# Mutating a nanobody against a fungal BTB domain-containing protein

The target is a BTB domain-containing protein from Physalacriaceae, possibly a single domain of it.

Target sequence: MASRELAATYHPTFNTPDADAVLSSLDGTLYRLPSPVLRRTTTFFASNSFTFEPNSKPIPVHEHDVVLERLLRIISGLAIPPWCTFDDLEGVLSLAETWGAKGALDIVRASITAPIFLREPLRVYAIATRFGWEEEAELASKHTLSLSLHDEQHQEALRRISTRSLVKLFKFHRKRRDEFRVGMDGDARCRGCDNSVDGSAWTALVWKMFWEMDARPSGDRLCSLEIEEWPEMETCLSEKCPGCGRLVYDRLEVLERVRKCLAELPDTV

Starting nanobody, numbered sequentially rather than by an antibody scheme: QLQLVESGGGLVQAGGSMRLSCAASRNIIRLRMGWHRQAPGKQRELVAKIIGDFTRYADSVKGRFTISRDNTKNTVYLQMNSLKVEDTAVYYCAAFSFPNNREYWGQGTQVTVSS

Backbone model:
Amino acid sequence: MASRELAATYHPTFNTPDADAVLSSLDGTLYRLPSPVLRRTTTFFASNSFTFEPNSKPIPVHEHDVVLERLLRIISGLAIPPWCTFDDLEGVLSLAETWGAKGALDIVRASITAPIFLREPLRVYAIATRFGWEEEAELASKHTLSLSLHDEQHQEALRRISTRSLVKLFKFHRKRRDEFRVGMDGDARCRGCDNSVDGSAWTALVWKMFWEMDARPSGDRLCSLEIEEWPEMETCLSEKCPGCGRLVYDRLEVLERVRKCLAELPDTV
Amino acid sequence: QLQLVESGGGLVQAGGSMRLSCAASRNIIRLRMGWHRQAPGKQRELVAKIIGDFTRYADSVKGRFTISRDNTKNTVYLQMNSLKVEDTAVYYCAAFSFPNNREYWGQGTQVTVSS
Repeated sequence: MASRELAATYHPTFNTPDADAVLSSLDGTLYRLPSPVLRRTTTFFASNSFTFEPNSKPIPVHEHDVVLERLLRIISGLAIPPWCTFDDLEGVLSLAETWGAKGALDIVRASITAPIFLREPLRVYAIATRFGWEEEAELASKHTLSLSLHDEQHQEALRRISTRSLVKLFKFHRKRRDEFRVGMDGDARCRGCDNSVDGSAWTALVWKMFWEMDARPSGDRLCSLEIEEWPEMETCLSEKCPGCGRLVYDRLEVLERVRKCLAELPDTV
Repeated sequence: QLQLVESGGGLVQAGGSMRLSCAASRNIIRLRMGWHRQAPGKQRELVAKIIGDFTRYADSVKGRFTISRDNTKNTVYLQMNSLKVEDTAVYYCAAFSFPNNREYWGQGTQVTVSS
């Protein structure tokens, strides 16, 4: 059982007869392919340090089959199955970087904004900023707005981001919070008689919304039915002008103002 | 209750610069202020707005136009650089107030960019 598990087998797709390059994975699988494929597509194998001879020992690759096979399919121009996990994509990215496989890096770049990867937007942001993939970094930053970046569960992912890019991300989250508060500010005057109105109830409501934006800068909960149940909202909607007795605030206009302010905020770094 | 008066418009050659001013009749610190423009035969469009210290620009003017304000003088400015013939329009100063949902508009000032 143990010796069979260590036995070398050739991969069914990468077993080209008379091919001169043989690679081995951590799983013990052998991959046989023409050396020009490796030399043409990577800087690592283009160096003179590699001799591809019949009966030479396989070149060990310290990656499992799931990573090695996919990279070899990419550089060989073969069909590439859908990505299953972010860990698989990162493994291929890492190996492609080590081999200097620029074409493979381009394929990973094209894949990294798929919905399954954007569910981990901090991982996408870290990779995209490290490689200078500006469009992908901006898209990832948009997907971070549902997160509280202060939550301890994000610390490991945040540590992988460079200081410069991390500062940009935190500034972006803060900017959404701060611009929202300012956008909700107003000149508290009655609609009917134009008398000044005490704005303290409005200010209290806006500060509660500010703290929601601090915790979850997407603001999606401010567009939900939850805010209609807030005591601060009821206080505002009950306020009457001392000069003419009209209600100061209209419920639909308040809700529309919230939606408008959110729509006007920056949505990427 | 709020009056807005634009000044600084006129004729300018393409590539030139011009500064528009909008004087307000009362304190504007809590108001959303902006500049809009309307070219002949077109709908009025937002050019720039300023809310507190935050500014926004239409894509067609980014990098060329700058909105600013001086709250002590109750004045909003639009600095227009690298002017193009396409910038020819009547420019309006606007203020928007919430929660009373009021809009205040100036009479407009003509900007004409000649080639």

Every structure and outcome here reflects a computed prediction of the interface, not a laboratory measurement.

## 1. R32→P + F54→M + F98→Y

With R32→P + F54→M + F98→Y, predicted binding falls far below that of the starting nanobody, our initial reference. In the reference, binder R32 forms a salt bridge with target E264, F54 lies against target K175, D178, E179 and V182, and F98 touches target W202, V254 and R257. The mutant cannot be placed reliably, and no single mutation can be blamed.

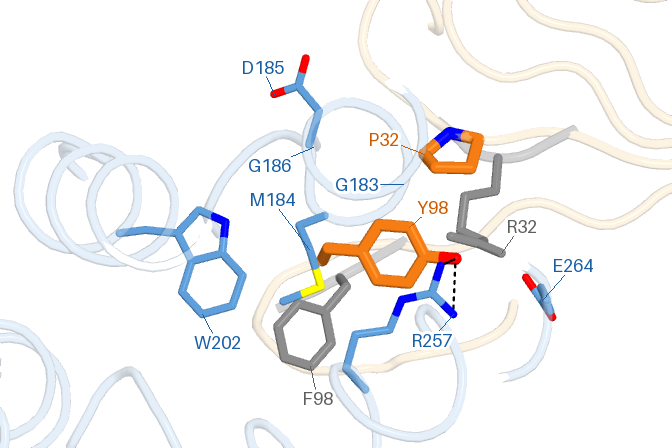
F98→Y and R32→P near target W202, R257 and E264, with old side chains gray, new ones orange and target residues blue. In every panel, a dashed line is a polar contact in that particular model; the description keeps to bonds found in a majority of the models.

## 2. S97→D

S97→D, in the binder's CDR3 loop, is predicted to be neutral. Serine only grazes target D187, while aspartate rests against it and hydrogen-bonds to its backbone. However, binder F98 loses its own backbone bond to that residue and its contact with target W202. Gains and losses may cancel, and the reference stays.

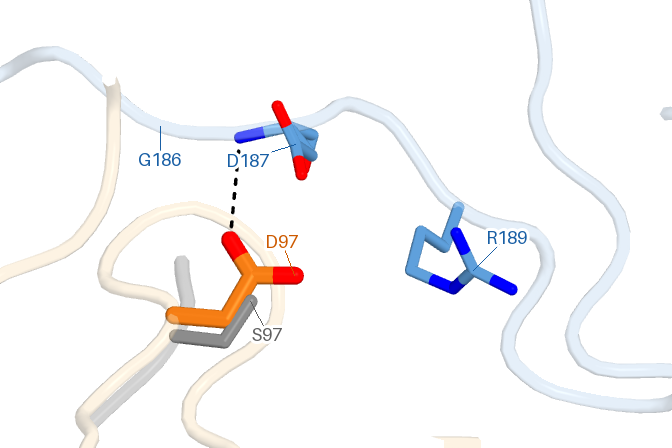
S97→D beside target G186, D187 and R189.

## 3. L31→F + F54→M + F98→W

The calculation strongly disfavors L31→F + F54→M + F98→W. Binder L31 has little contact with target D187 to lose, but both phenylalanines are well packed. Disturbing them could be costly, though the mutant's placement is too uncertain to tell.

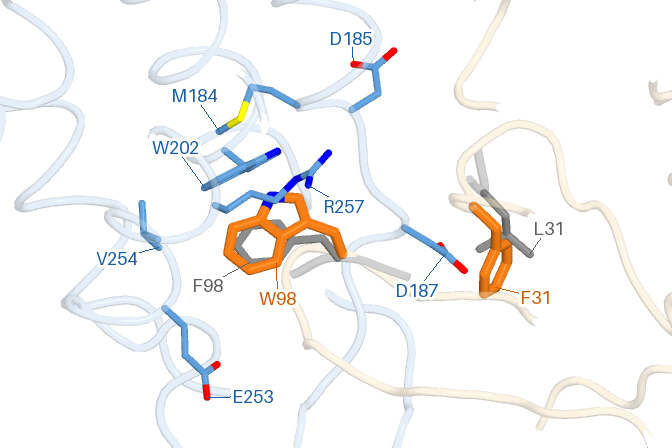
F98→W and L31→F with target D187, W202, V254 and R257.

## 4. R26→E + R30→Q + R56→F

R26→E + R30→Q + R56→F ranks far worse. These binder arginines form salt bridges with target D187, D185 and E179, respectively, and without them no convincing complex emerges. Stripping positive charge from a binder facing acidic residues is a plausible cause.

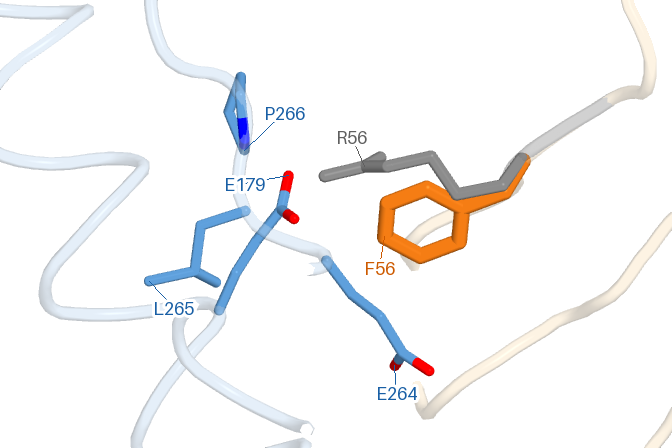
R56→F near target E179 and E264, with the mutant overlaid on the reference pose.

## 5. P99→V

Predicted binding is reduced by P99→V. The binder's proline sits against target Y249, whereas valine has no dependable modelled position. Both are nonpolar, so the loss may concern the way proline's ring constrains the CDR3 backbone.

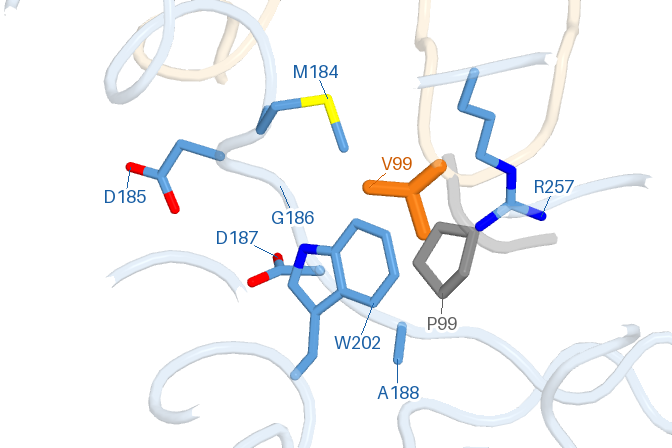
P99→V among target M184 to A188, W202 and R257.

## 6. R56→V

R56→V is predicted to be strongly deleterious. This CDR2 arginine pairs with target E179 and hydrogen-bonds to the backbone of target E264. Valine's short, uncharged side chain can do neither, which may be why the complex becomes uncertain.

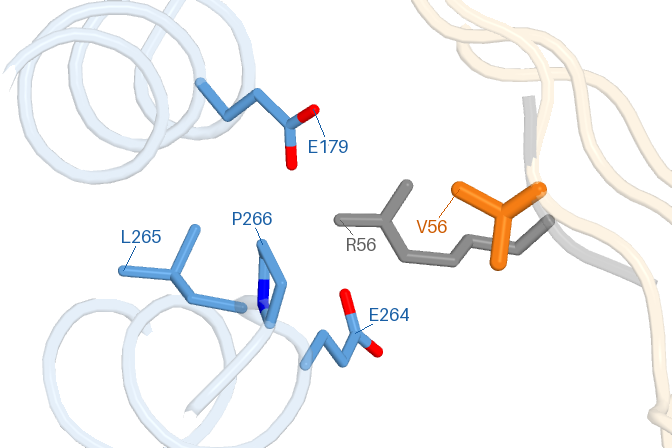
R56→V near target E179, E264, L265 and P266.

## 7. F98→W + P99→I + N100→R

The triple mutant F98→W + P99→I + N100→R ranks worse. It enlarges consecutive CDR3 residues that touch target W202, Y249 and R191, among others. Crowding is possible, as is repulsion between the new arginine and target R191, but there is no trustworthy structure to check.

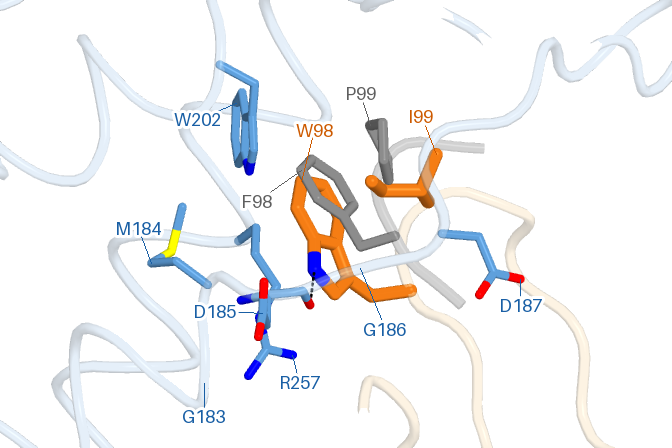
F98→W and P99→I with target G183 to D187, W202 and R257.

## 8. N100→Y

N100→Y is disfavored by the calculation. The binder's asparagine leans on target R191, and with tyrosine the binding mode is unresolved. An aromatic ring can stack on arginine, but this spot may lack the room.

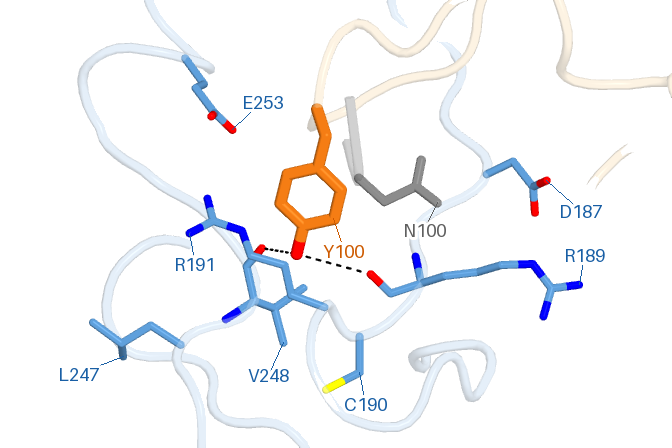
N100→Y near target R189, R191 and V248.

## 9. R32→W

R32→W leaves predicted binding essentially unchanged and is not kept. This CDR1 arginine has mixed surroundings, pairing with target E264 while sitting near the positive target R257. Tryptophan gives up the salt bridge and lies against R257, so added packing and reduced repulsion may offset the loss.

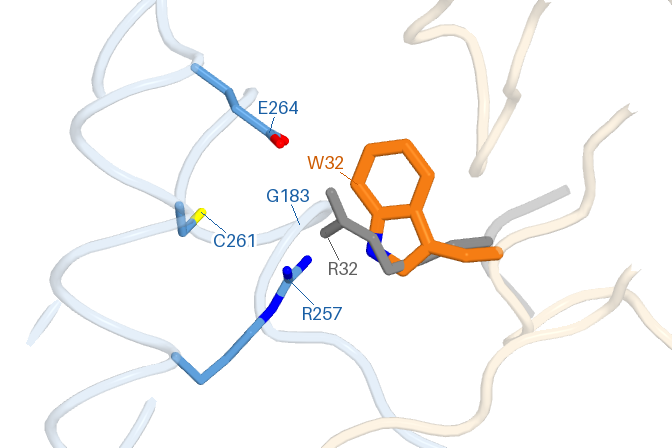
R32→W beside target G183, R257, C261 and E264.

## 10. R56→P

Predicted binding drops sharply with R56→P, and the nanobody finds no clear placement. Like valine, proline cannot reproduce arginine's bonds to target E179 and E264. It could also distort the backbone, but the similar outcomes point to the missing arginine.

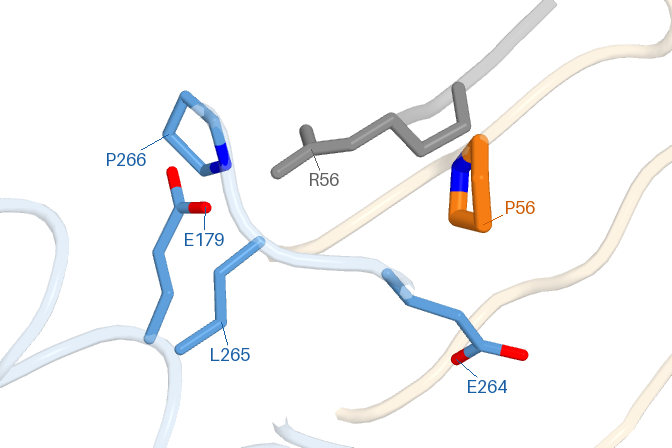
R56→P near target E179, E264, L265 and P266.

## 11. N100→W

N100→W ranks worse than the reference. No well-defined contact replaces the one between asparagine and target R191. The result echoes tyrosine's, again suggesting that large rings fit poorly here.

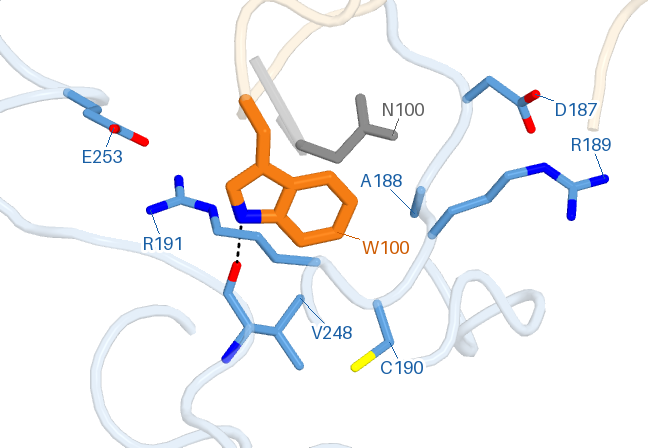
N100→W near target R189, R191, V248 and E253.

## 12. R32→N + F54→I + R102→Y

Together, R32→N + F54→I + R102→Y are predicted to be deleterious. The binder loses a charged partner for target E264 and the ring covering target V182, while its R102 only brushed target R191 and D194. The new arrangement is uncertain, and the effects cannot be separated.

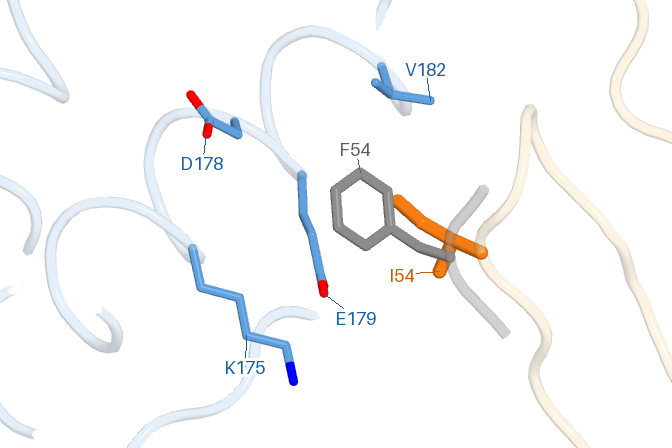
F54→I against target K175, D178, E179 and V182.

## 13. S97→R

The calculation disfavors S97→R. Serine lies at the edge of target D187, so a salt bridge might seem within reach, yet no reliable complex results. The site may suit a short hydrogen-bond acceptor, such as the tolerated aspartate, better than a long cation near target R189.

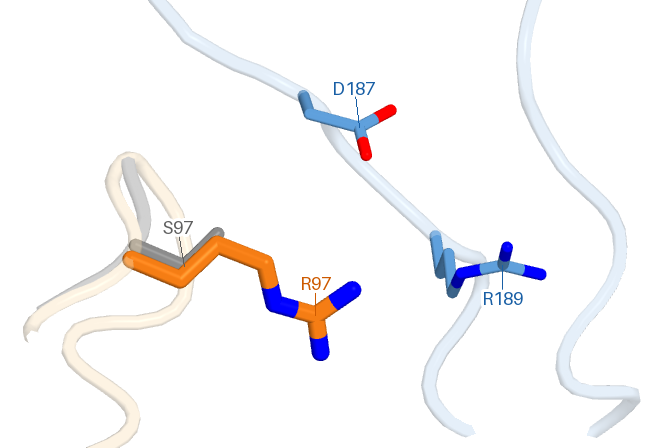
S97→R beside target D187 and R189.

## 14. K49→R

K49→R improves predicted binding, and this mutant becomes the reference. The CDR2 lysine forms a salt bridge with target E264, whereas arginine pairs with target E179. The charge is the same, so the gain may come from arginine's longer reach and broader hydrogen-bonding tip.

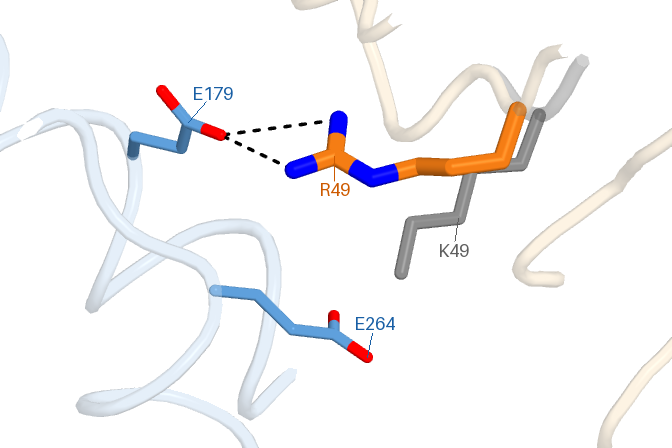
K49→R with target E179 and E264.

## 15. R49→N + F96→Y + P99→D

Against the new reference, R49→N + F96→Y + P99→D ranks far worse. It removes the arginine just paired with target E179, adds a hydroxyl to the ring touching target R257, and puts a charge where proline meets target A188 and Y249. Any of these could contribute, and the mutant's geometry is too doubtful to decide.

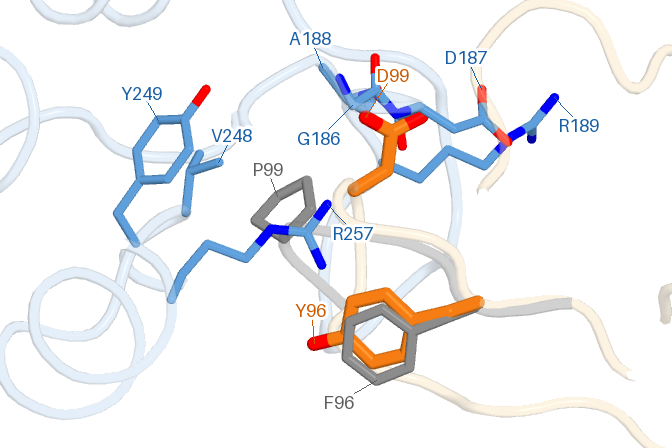
P99→D and F96→Y near target A188, Y249 and R257, with the mutant overlaid on the reference pose.

## 16. R32→G

With R32→G, predicted binding is reduced. The salt bridge to target E264 disappears, and glycine keeps no consistent contact. Binder R49 also loses its bridge to target E179, although CDR3 gains some contacts. Since tryptophan was tolerated in the earlier reference, position 32 may need a substantial side chain more than a charge.

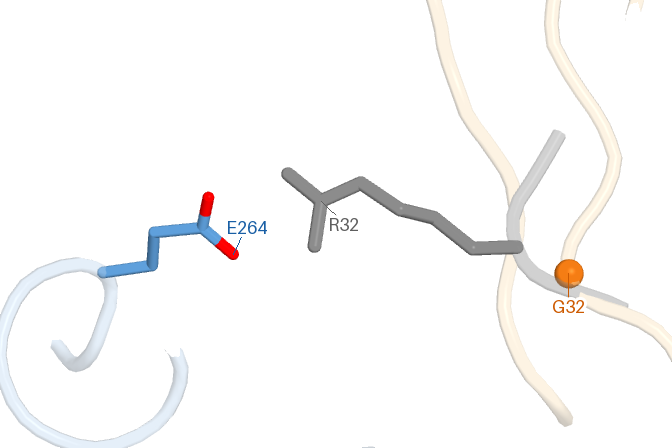
R32→G opposite target E264.

## 17. F54→L + S97→D + N100→T

F54→L + S97→D + N100→T is favored by the calculation, and all three mutations are carried forward. The nanobody shifts on the target. Binder D97 now hydrogen-bonds to the backbone of target D187, A188 and R189, a natural role for a carboxylate facing backbone NH groups. Where asparagine made only glancing contacts, binder T100 nestles against target A188, R189 and Y249 and bonds to the R189 backbone. Binder L54 keeps target E179 and V182 but releases K175 and D178.

There are costs: binder R49 leaves target E179, and binder F98 loses target W202 and its backbone bond to D187 while gaining M184. A closer fit to the target loop may outweigh them. Still, S97→D alone was neutral in the starting design, and no one mutation can take the credit.

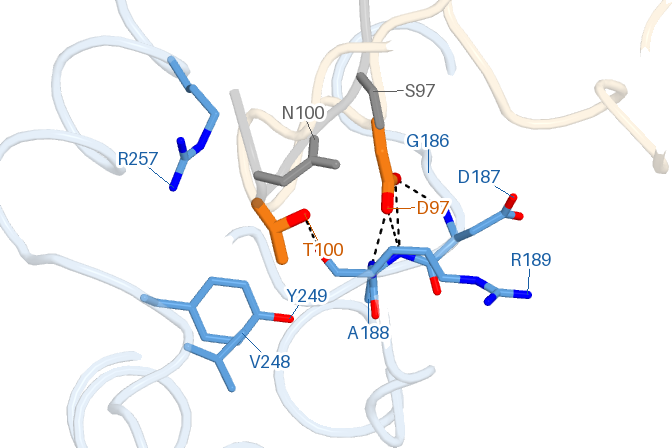
N100→T and S97→D along target G186 to R189, with Y249 nearby.

## What this target wants from a binder

The best design carries K49→R + F54→L + S97→D + N100→T. It ranks far better than the start, with moderate confidence in its predicted interface.

Final sequence: QLQLVESGGGLVQAGGSMRLSCAASRNIIRLRMGWHRQAPGKQRELVARIIGDLTRYADSVKGRFTISRDNTKNTVYLQMNSLKVEDTAVYYCAAFDFPTNREYWGQGTQVTVSS

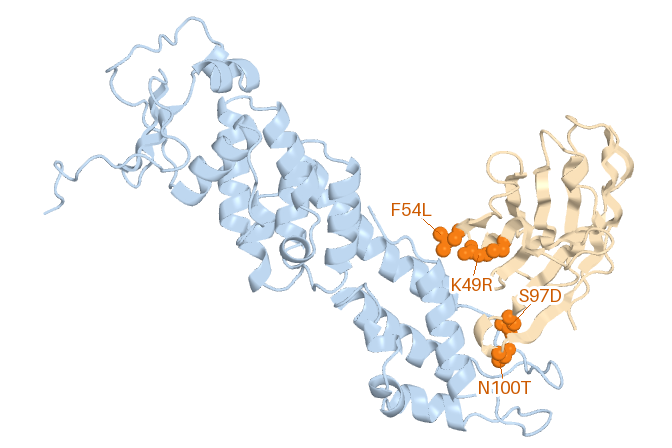
The final complex, with the target pale blue, the binder pale orange and side chains that differ from the start as orange spheres.

The predictions favor positive side chains facing the target's acidic residues. Arginine is preferred to lysine at binder position 49, where it ends up paired with target E264. Binder R56 was highly sensitive to replacement, although in the final model it simply rests against E264. Binder R26 and R30 keep their bridges to target D187 and D185, but neither was tested alone. Position 32 appears to need a large side chain that reaches the target.

Nonpolar binder residues supply the packing: I51 and L54 at target V182, F98 at target M184, R257 and K260, and P99 at target W202. Along the target's D187 to R189 loop, the favored combination uses compact polar residues, binder D97 and T100, to hydrogen-bond with the backbone.

In the binder, the predictions argue against valine or proline at 56, glycine at 32, arginine at 97, valine at 99 and large aromatic rings at 100.